Reshaping a nanobody against a Methanobrevibacter DUF5615 protein

A tyrosine on a helix stood out in this site, with side chains from the nanobody's CDR1, CDR2 and framework gathered around it. It belonged to the target, a DUF5615 domain-containing protein from Methanobrevibacter. Nothing was measured at the bench: all structures and effects on binding were computed.

The target sequence, possibly one domain of the protein: MVVFNMEFICPVLGEGDERDFIAIGHAENFKIAVFTDLDMYHEGCKYLGVSGYEPIKVSDKLFKDLAKKDDEFTGIIVNIHNEKKIINKEELERL

The starting nanobody, numbered sequentially rather than by an antibody scheme: QVQLQESGGGLVQAGGSLRLSCAASGSDFSFNVMGWYRQAPGKLRELVAAINIDGVINYADSVKGRFTISRDNAKNTVYLQMNSLKAEDTAVYYCNALLKLSGRFLEYWGQGTQVTVSS

Co-folded model of the target and the binder:
């Protein structure tokens, strides 16, 4: 079976262990905002009214690992400012 | 406790206009984003329009030029002026708001208001 590695542009603030993602949701149930390309990233950050984040290219592996380690993480939101596609934990594991 | 209350939905003939309102209660803070999504039967919920606290606006391509979003931060209220309505605009319209608090965005939804466009 050919494995597809999805790549996303993820807004990140800070470095190392103090890195912050843009989290959407409540404390016990949050998703991380990601984007399909740099244009979507810039539009999405304007939509959210945030600044100071850097666009980091990541693969779905990062979120698969996070899903195993953090019970409060429930998935990712792709292009929150337009299509707002949700990929939950179960869907992430199947990628 | 934050609650979003939509109003202004209803039945209107094609070519007509409606104005939706969504008032937020239970928050002492202005929302970072307020906006409208819609869902027609058998379809996915889609963004219609959103406006952030800095006045940056996003519209779905299908409504550009016909719909206008605005907000009144003092009243925690967002408005959607819908002109030149078409049958394909028929949907339940949901108010959506994002509040940045304690390092994350909290998301709130209204209960929805029906808009029906008849020919």
């Amino acid at each position: 079976m050919v494995v597809f590695n999805m790549e996303f542009i993820c807004p990140v603030l800070g470095e190392g262990d103090e890195r912050d993602f843009i989290a959407i949701g409540h404390a016990e149930n949050f998703k991380i905002a990601v984007f399909t390309d740099l244009d979507m990233y810039h539009e999405g950050c304007k939509y959210l009214g945030v600044s100071g984040y850097e666009p980091i290219k990541v693969s779905d592996k990062l979120f698969k690992d996070l899903a195993k380690k953090d019970d409060e993480f429930t998935g990712i939101i792709v292009n929150i400012h337009n299509e707002k596609k949700i990929i939950n934990k179960e869907e992430l594991e199947r990628l | 406790q934050v609650q979003l209350q939509e109003s202004g939905g209803g039945l209107v003939q094609a070519g007509g206009s409606l104005r939706l309102s969504c008032a937020a209660s239970g928050s002492d803070f202005s929302f970072n984003v307020m906006g409208w999504y819609r869902q027609a039967p058998g379809k996915l919920r889609e963004l219609v329009a959103a406006i952030n606290i800095d006045g940056v606006i996003n519209y779905a391509d299908s409504v550009k030029g016909r719909f206008t979003i605005s907000r009144d931060n003092a009243k925690n209220t967002v408005y959607l002026q819908m002109n030149s309505l078409k049958a394909e605009d028929t949907a339940v319209y949901y108010c959506n708001a994002l509040l940045k608090l304690s390092g994350r965005f909290l998301e709130y939804w209204g209960q929805g208001t029906q808009v029906t466009v008849s020919s």

Besides surrounding that tyrosine, Tyr47, the nanobody laid its CDR3 along the target loop from Ile22 to Ala27. Each step mutated the template, meaning the best design so far.

The first step, F105P in CDR3, scored below the starting design. Phe105 had packed against target Ile22, Ile24, Leu48 and Val50 while its backbone hydrogen-bonded to those of Ala23 and Gly25. Proline has neither an aromatic ring nor a backbone NH, so it may have disturbed both roles, but the variant could not be placed reliably.

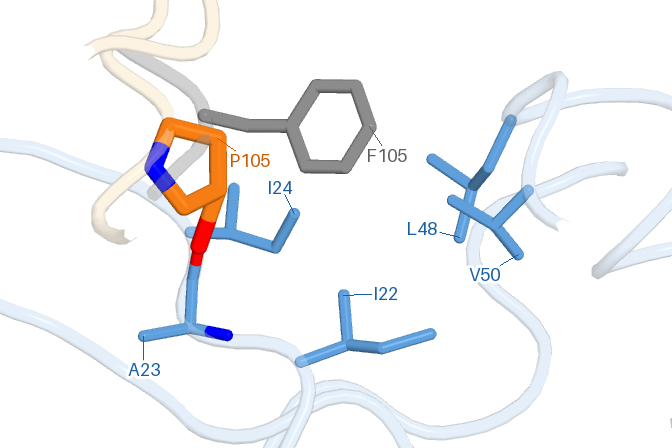
F105P near target Ile22, Ile24, Leu48 and Val50, with the old side chain gray, the new one orange and target residues blue. Each close-up shows one of several predicted models, with close polar atoms joined by dashes; the text goes by what most predictions agree on, which may be fewer bonds.

F105V also came out behind in the prediction, again with an uncertain pose. Valine keeps the backbone NH and is hydrophobic, which suggested that this patch of the target needed the reach and breadth of the ring as well.

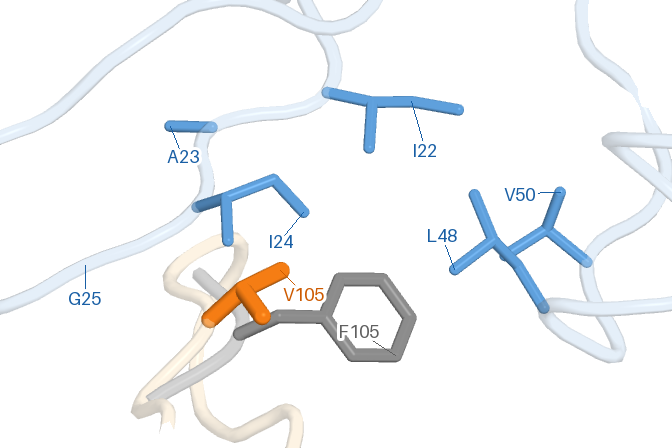
F105V laid onto the template's pose, with target Ile22, Ile24, Leu48 and Val50.

In CDR2, N52S underperformed in silico. Asn52 had hydrogen-bonded to the backbone of target Lys46 and Tyr47. Serine may have been too short to do likewise, though there was no dependable complex to check.

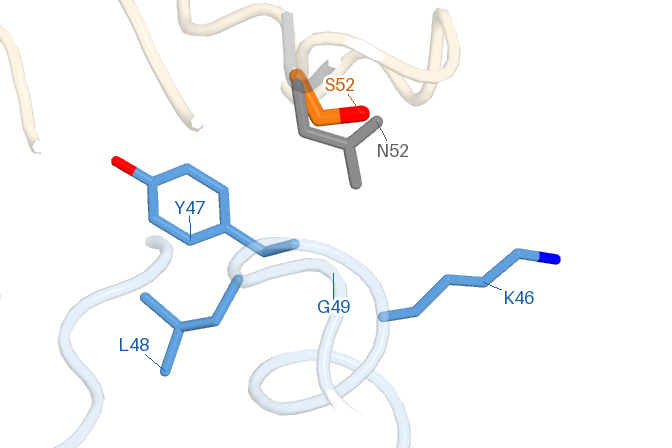
N52S beside target Lys46, Tyr47, Leu48 and Gly49.

N96P, at the base of CDR3, scored below the template. Asn96 had only grazed target Lys84, so its contacts did not explain the loss of a convincing pose. Proline may have distorted the strand leading into the loop.

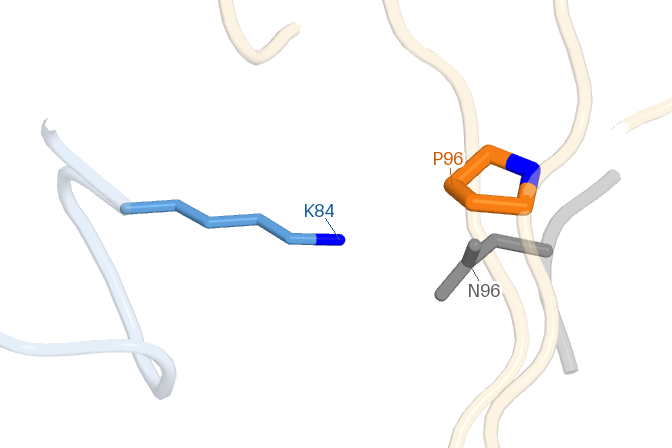
N96P with target Lys84.

With V33T in CDR1, the design fell behind in the prediction. Val33 had rested against target Tyr47, and the mutant's placement was unclear. Threonine has nearly the same shape but swaps a methyl for a hydroxyl, so the contact probably favored a nonpolar surface.

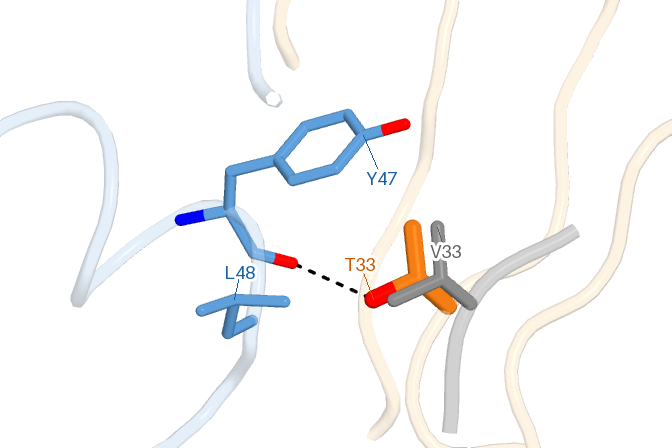
V33T beside target Tyr47 and Leu48.

N52D scored below the template and gave no trustworthy pose. Aspartate matches asparagine in size, but its charged side chain cannot donate a hydrogen bond. I took this to suggest that Asn52 served as a donor to the target's backbone carbonyls.

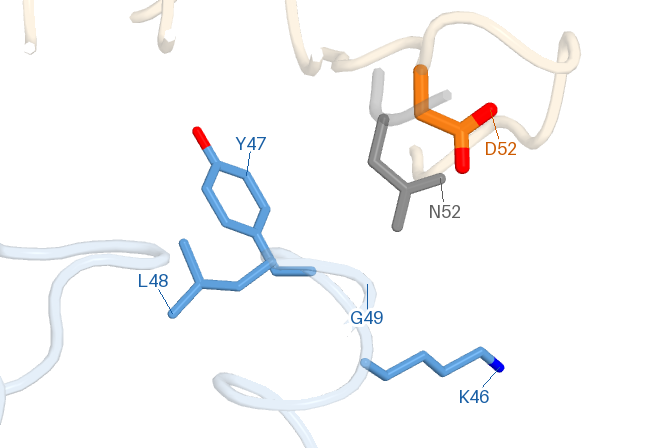
N52D beside target Lys46 through Gly49.

N32F, in CDR1, underperformed in silico. Asn32 had made no consistent contact with the target and the mutant's pose was unresolved, so the contacts offered no explanation.

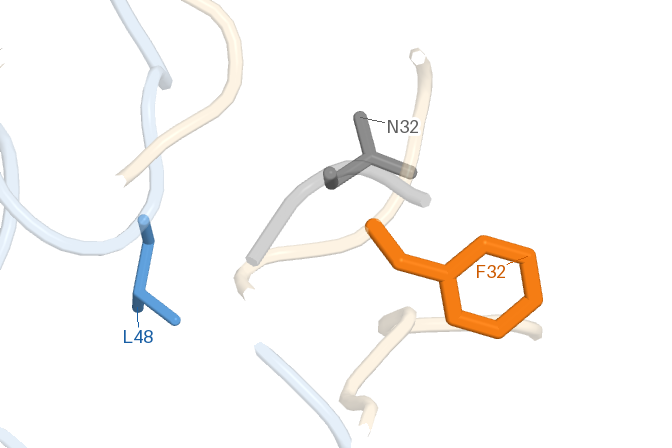
N32F overlaid on the template's pose, with target Leu48.

Next door, V33R came out behind in the prediction, without a well-defined complex. A long, charged side chain plausibly fitted poorly where valine had met target Tyr47, consistent with the threonine result.

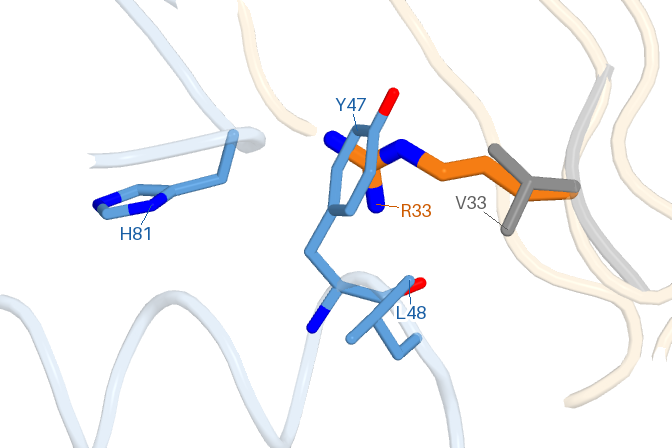
V33R laid onto the template's pose, near target Tyr47, Leu48 and His81.

The combination D54T/F105K/L106P/E107D scored below the template. Asp54 had only brushed target Gly49, but Phe105 had covered the hydrophobic patch, Leu106 had leaned on target His26, and Glu107 had touched target Ile24 and formed a salt bridge with Lys84. Putting lysine on that patch and shortening the acid were both plausible costs, but the pose was unreliable and no mutation could be singled out. The starting design remained the template.

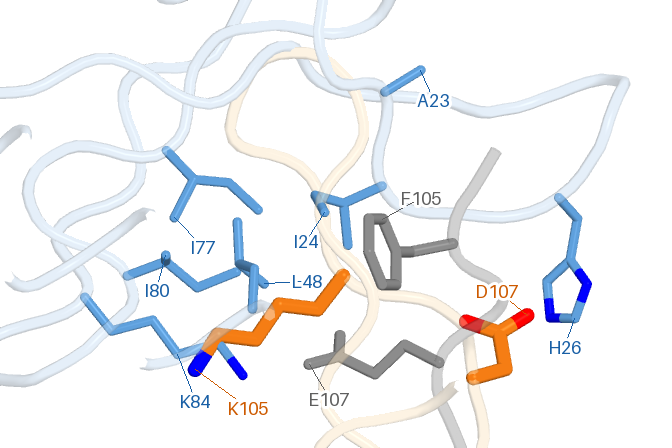
F105K and E107D overlaid on the template's pose, with target residues including Ile24, His26, Leu48 and Lys84.

S102G/G103P/R104L/L106P, all in CDR3, came out far ahead in the prediction and became the template. Neither Ser102 nor Gly103 had held a steady contact. Now Gly102 grazed target Tyr53, while Pro103 packed against target Asp20 and made a backbone-to-backbone hydrogen bond with Ala23. Leu104 kept the arginine's contact with target Ala23 and packed against His26, giving up Phe30 and the hydrogen bonds to the His26 and Ala27 backbone. Pro106 only skimmed target Gly25 and His26, and binder Asn32 gained a hydrogen bond to the backbone of target Leu48. The prolines may have stiffened CDR3 in a shape suited to the target loop, although the mutations' shares could not be separated.

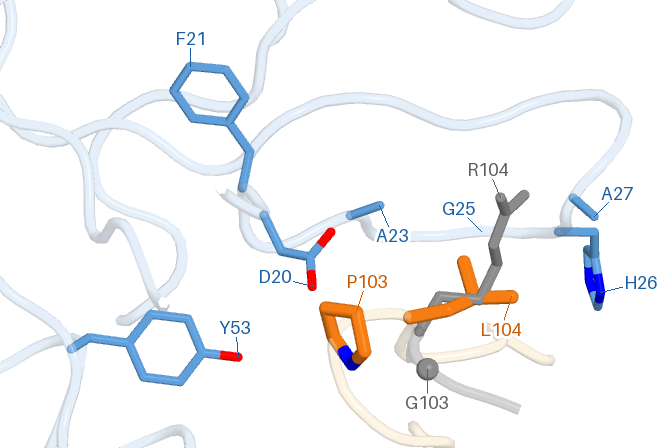
R104L and G103P with target residues including Asp20, Ala23, His26 and Tyr53.

P103M outperformed that new template in silico and was carried forward. Methionine kept the contact with target Asp20 and the backbone bond to Ala23, and reached further, to Leu13, Phe21, Ile22 and Tyr53. Its flexible, nonpolar chain seemed to fill a largely hydrophobic pocket beyond proline's reach. Elsewhere, binder Val33 picked up target Leu48, while Asn52 lost its bond to target Tyr47 but kept the one to Lys46.

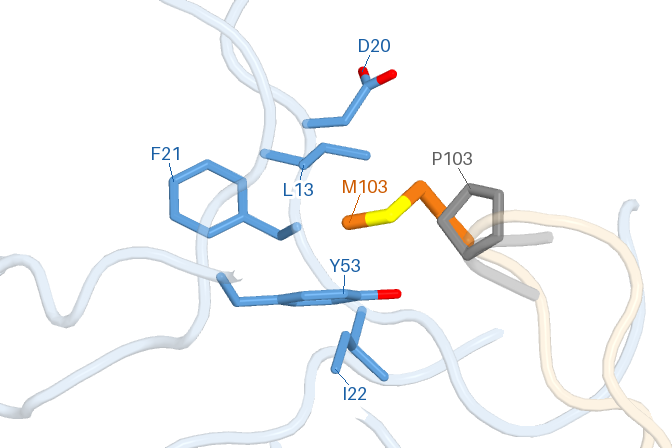
P103M among target Leu13, Asp20, Phe21, Ile22 and Tyr53.

E107Y scored far below the Met103 template. Tyrosine preserved the packing against target Ile24 and the backbone hydrogen bond to His26, and even added contact with Gly25, but the salt bridge to Lys84 was gone. The charge pair apparently mattered much more than the extra packing.

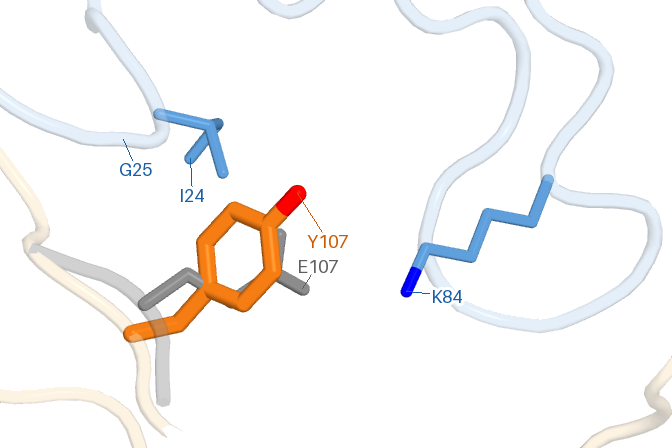
E107Y with target Ile24, Gly25 and Lys84.

M103G came out behind in the prediction. The backbone bond to target Ala23 survived, but all of methionine's packing vanished, and binder Val33 lost target Leu48. This supported a role for filling the pocket, though glycine's flexibility may also have contributed.

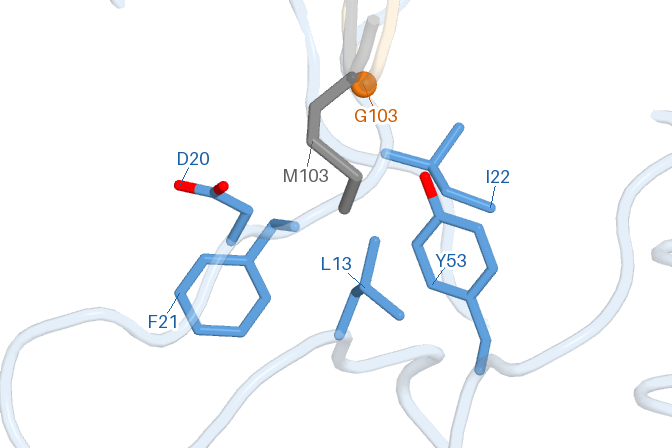
M103G among target Leu13, Asp20, Phe21, Ile22 and Tyr53.

Back in CDR2, N52Y underperformed by a wide margin in silico, and no credible pose emerged. There was probably too little room for a ring where asparagine had bonded to the backbone of target Lys46.

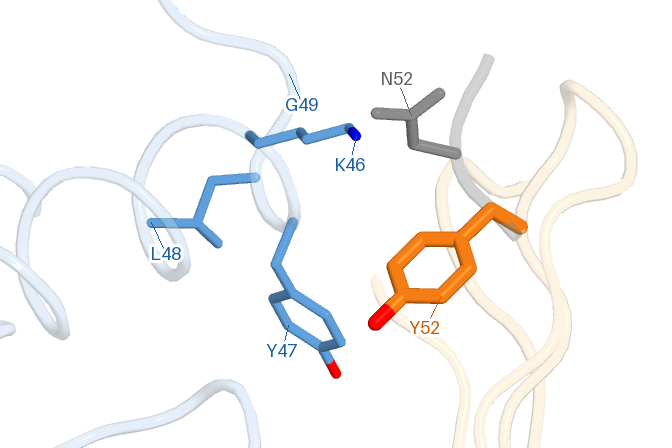
N52Y beside target Lys46 through Gly49.

N52S, now made on the Met103 template, scored far below it. Serine missed the hydrogen bond to target Lys46 and merely brushed Gly49, and binder Asn58 came off target Tyr47. Asn52 thus appeared to help seat the rest of CDR2 against the helix.

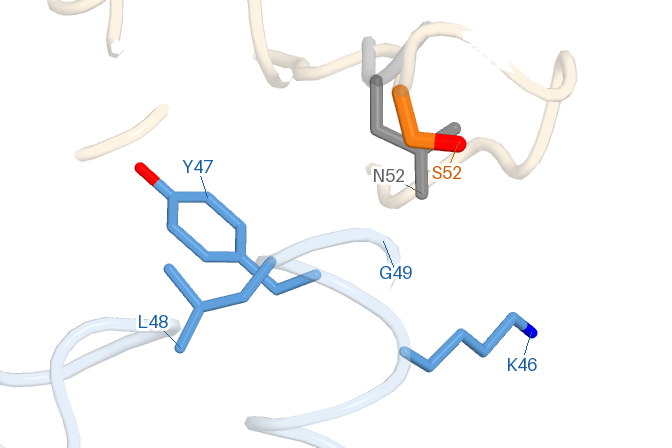
N52S with target Lys46, Tyr47, Leu48 and Gly49.

N32Q/N52D/L104I/P106S landed far behind in the prediction. Gln32 and Ile104 reproduced their predecessors' contacts, Ser106 gained a hydrogen bond to the backbone of target Gly25, and binder Trp109 met target Lys84. Against that, Asp52 lost the bond to target Lys46, Asn58 left target Tyr47, and Met103 slipped off target Phe21 and Ile22. N52D was a natural suspect, having scored lower on its own, but this step did not isolate it.

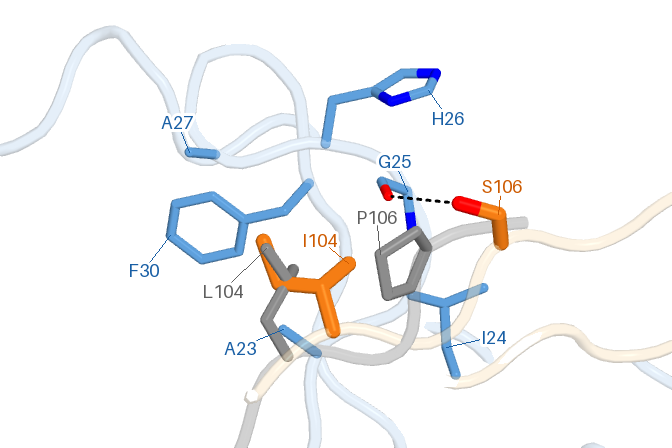
L104I and P106S with target Ala23 through Ala27 and Phe30.

The best design overall was therefore the Met103 template, carrying S102G/G103M/R104L/L106P relative to the start. It scored far above the starting nanobody, with a confidently predicted interface.

Its sequence: QVQLQESGGGLVQAGGSLRLSCAASGSDFSFNVMGWYRQAPGKLRELVAAINIDGVINYADSVKGRFTISRDNAKNTVYLQMNSLKAEDTAVYYCNALLKLGMLFPEYWGQGTQVTVSS

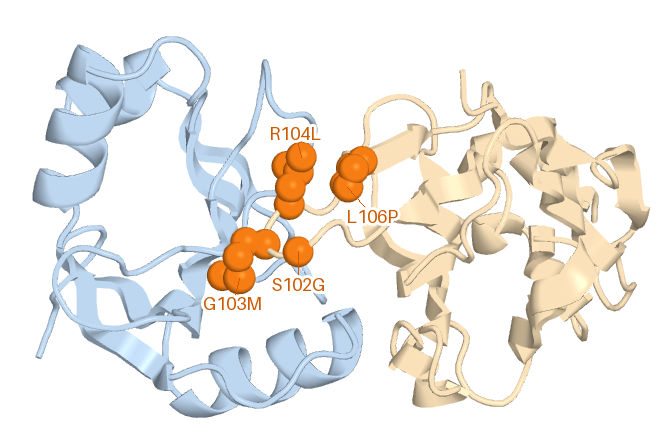
The whole final complex, target pale blue and binder pale orange, with side chains that differ from the start as orange spheres.

For this target, the predictions favored a CDR3 that paired its backbone with target Ala23 and Gly25 and covered the nearby hydrophobic surfaces. That meant a long nonpolar side chain, methionine, at binder position 103 and an aromatic ring at 105, with glutamate at 107 to meet target Lys84. Gly102, Leu104 and Pro106 belonged to the favored loop but were never tested singly. At the target helix, the predictions preferred the binder's small, nonpolar Val33 against target Tyr47, and the neutral amide of Asn52 against the backbone of target Lys46. They argued against shrinking the side chains at binder positions 103 or 105, removing the charge at 107, putting a polar or charged residue at 33, introducing phenylalanine at 32 or proline at 96, and replacing Asn52 with something shorter, bulkier or acidic.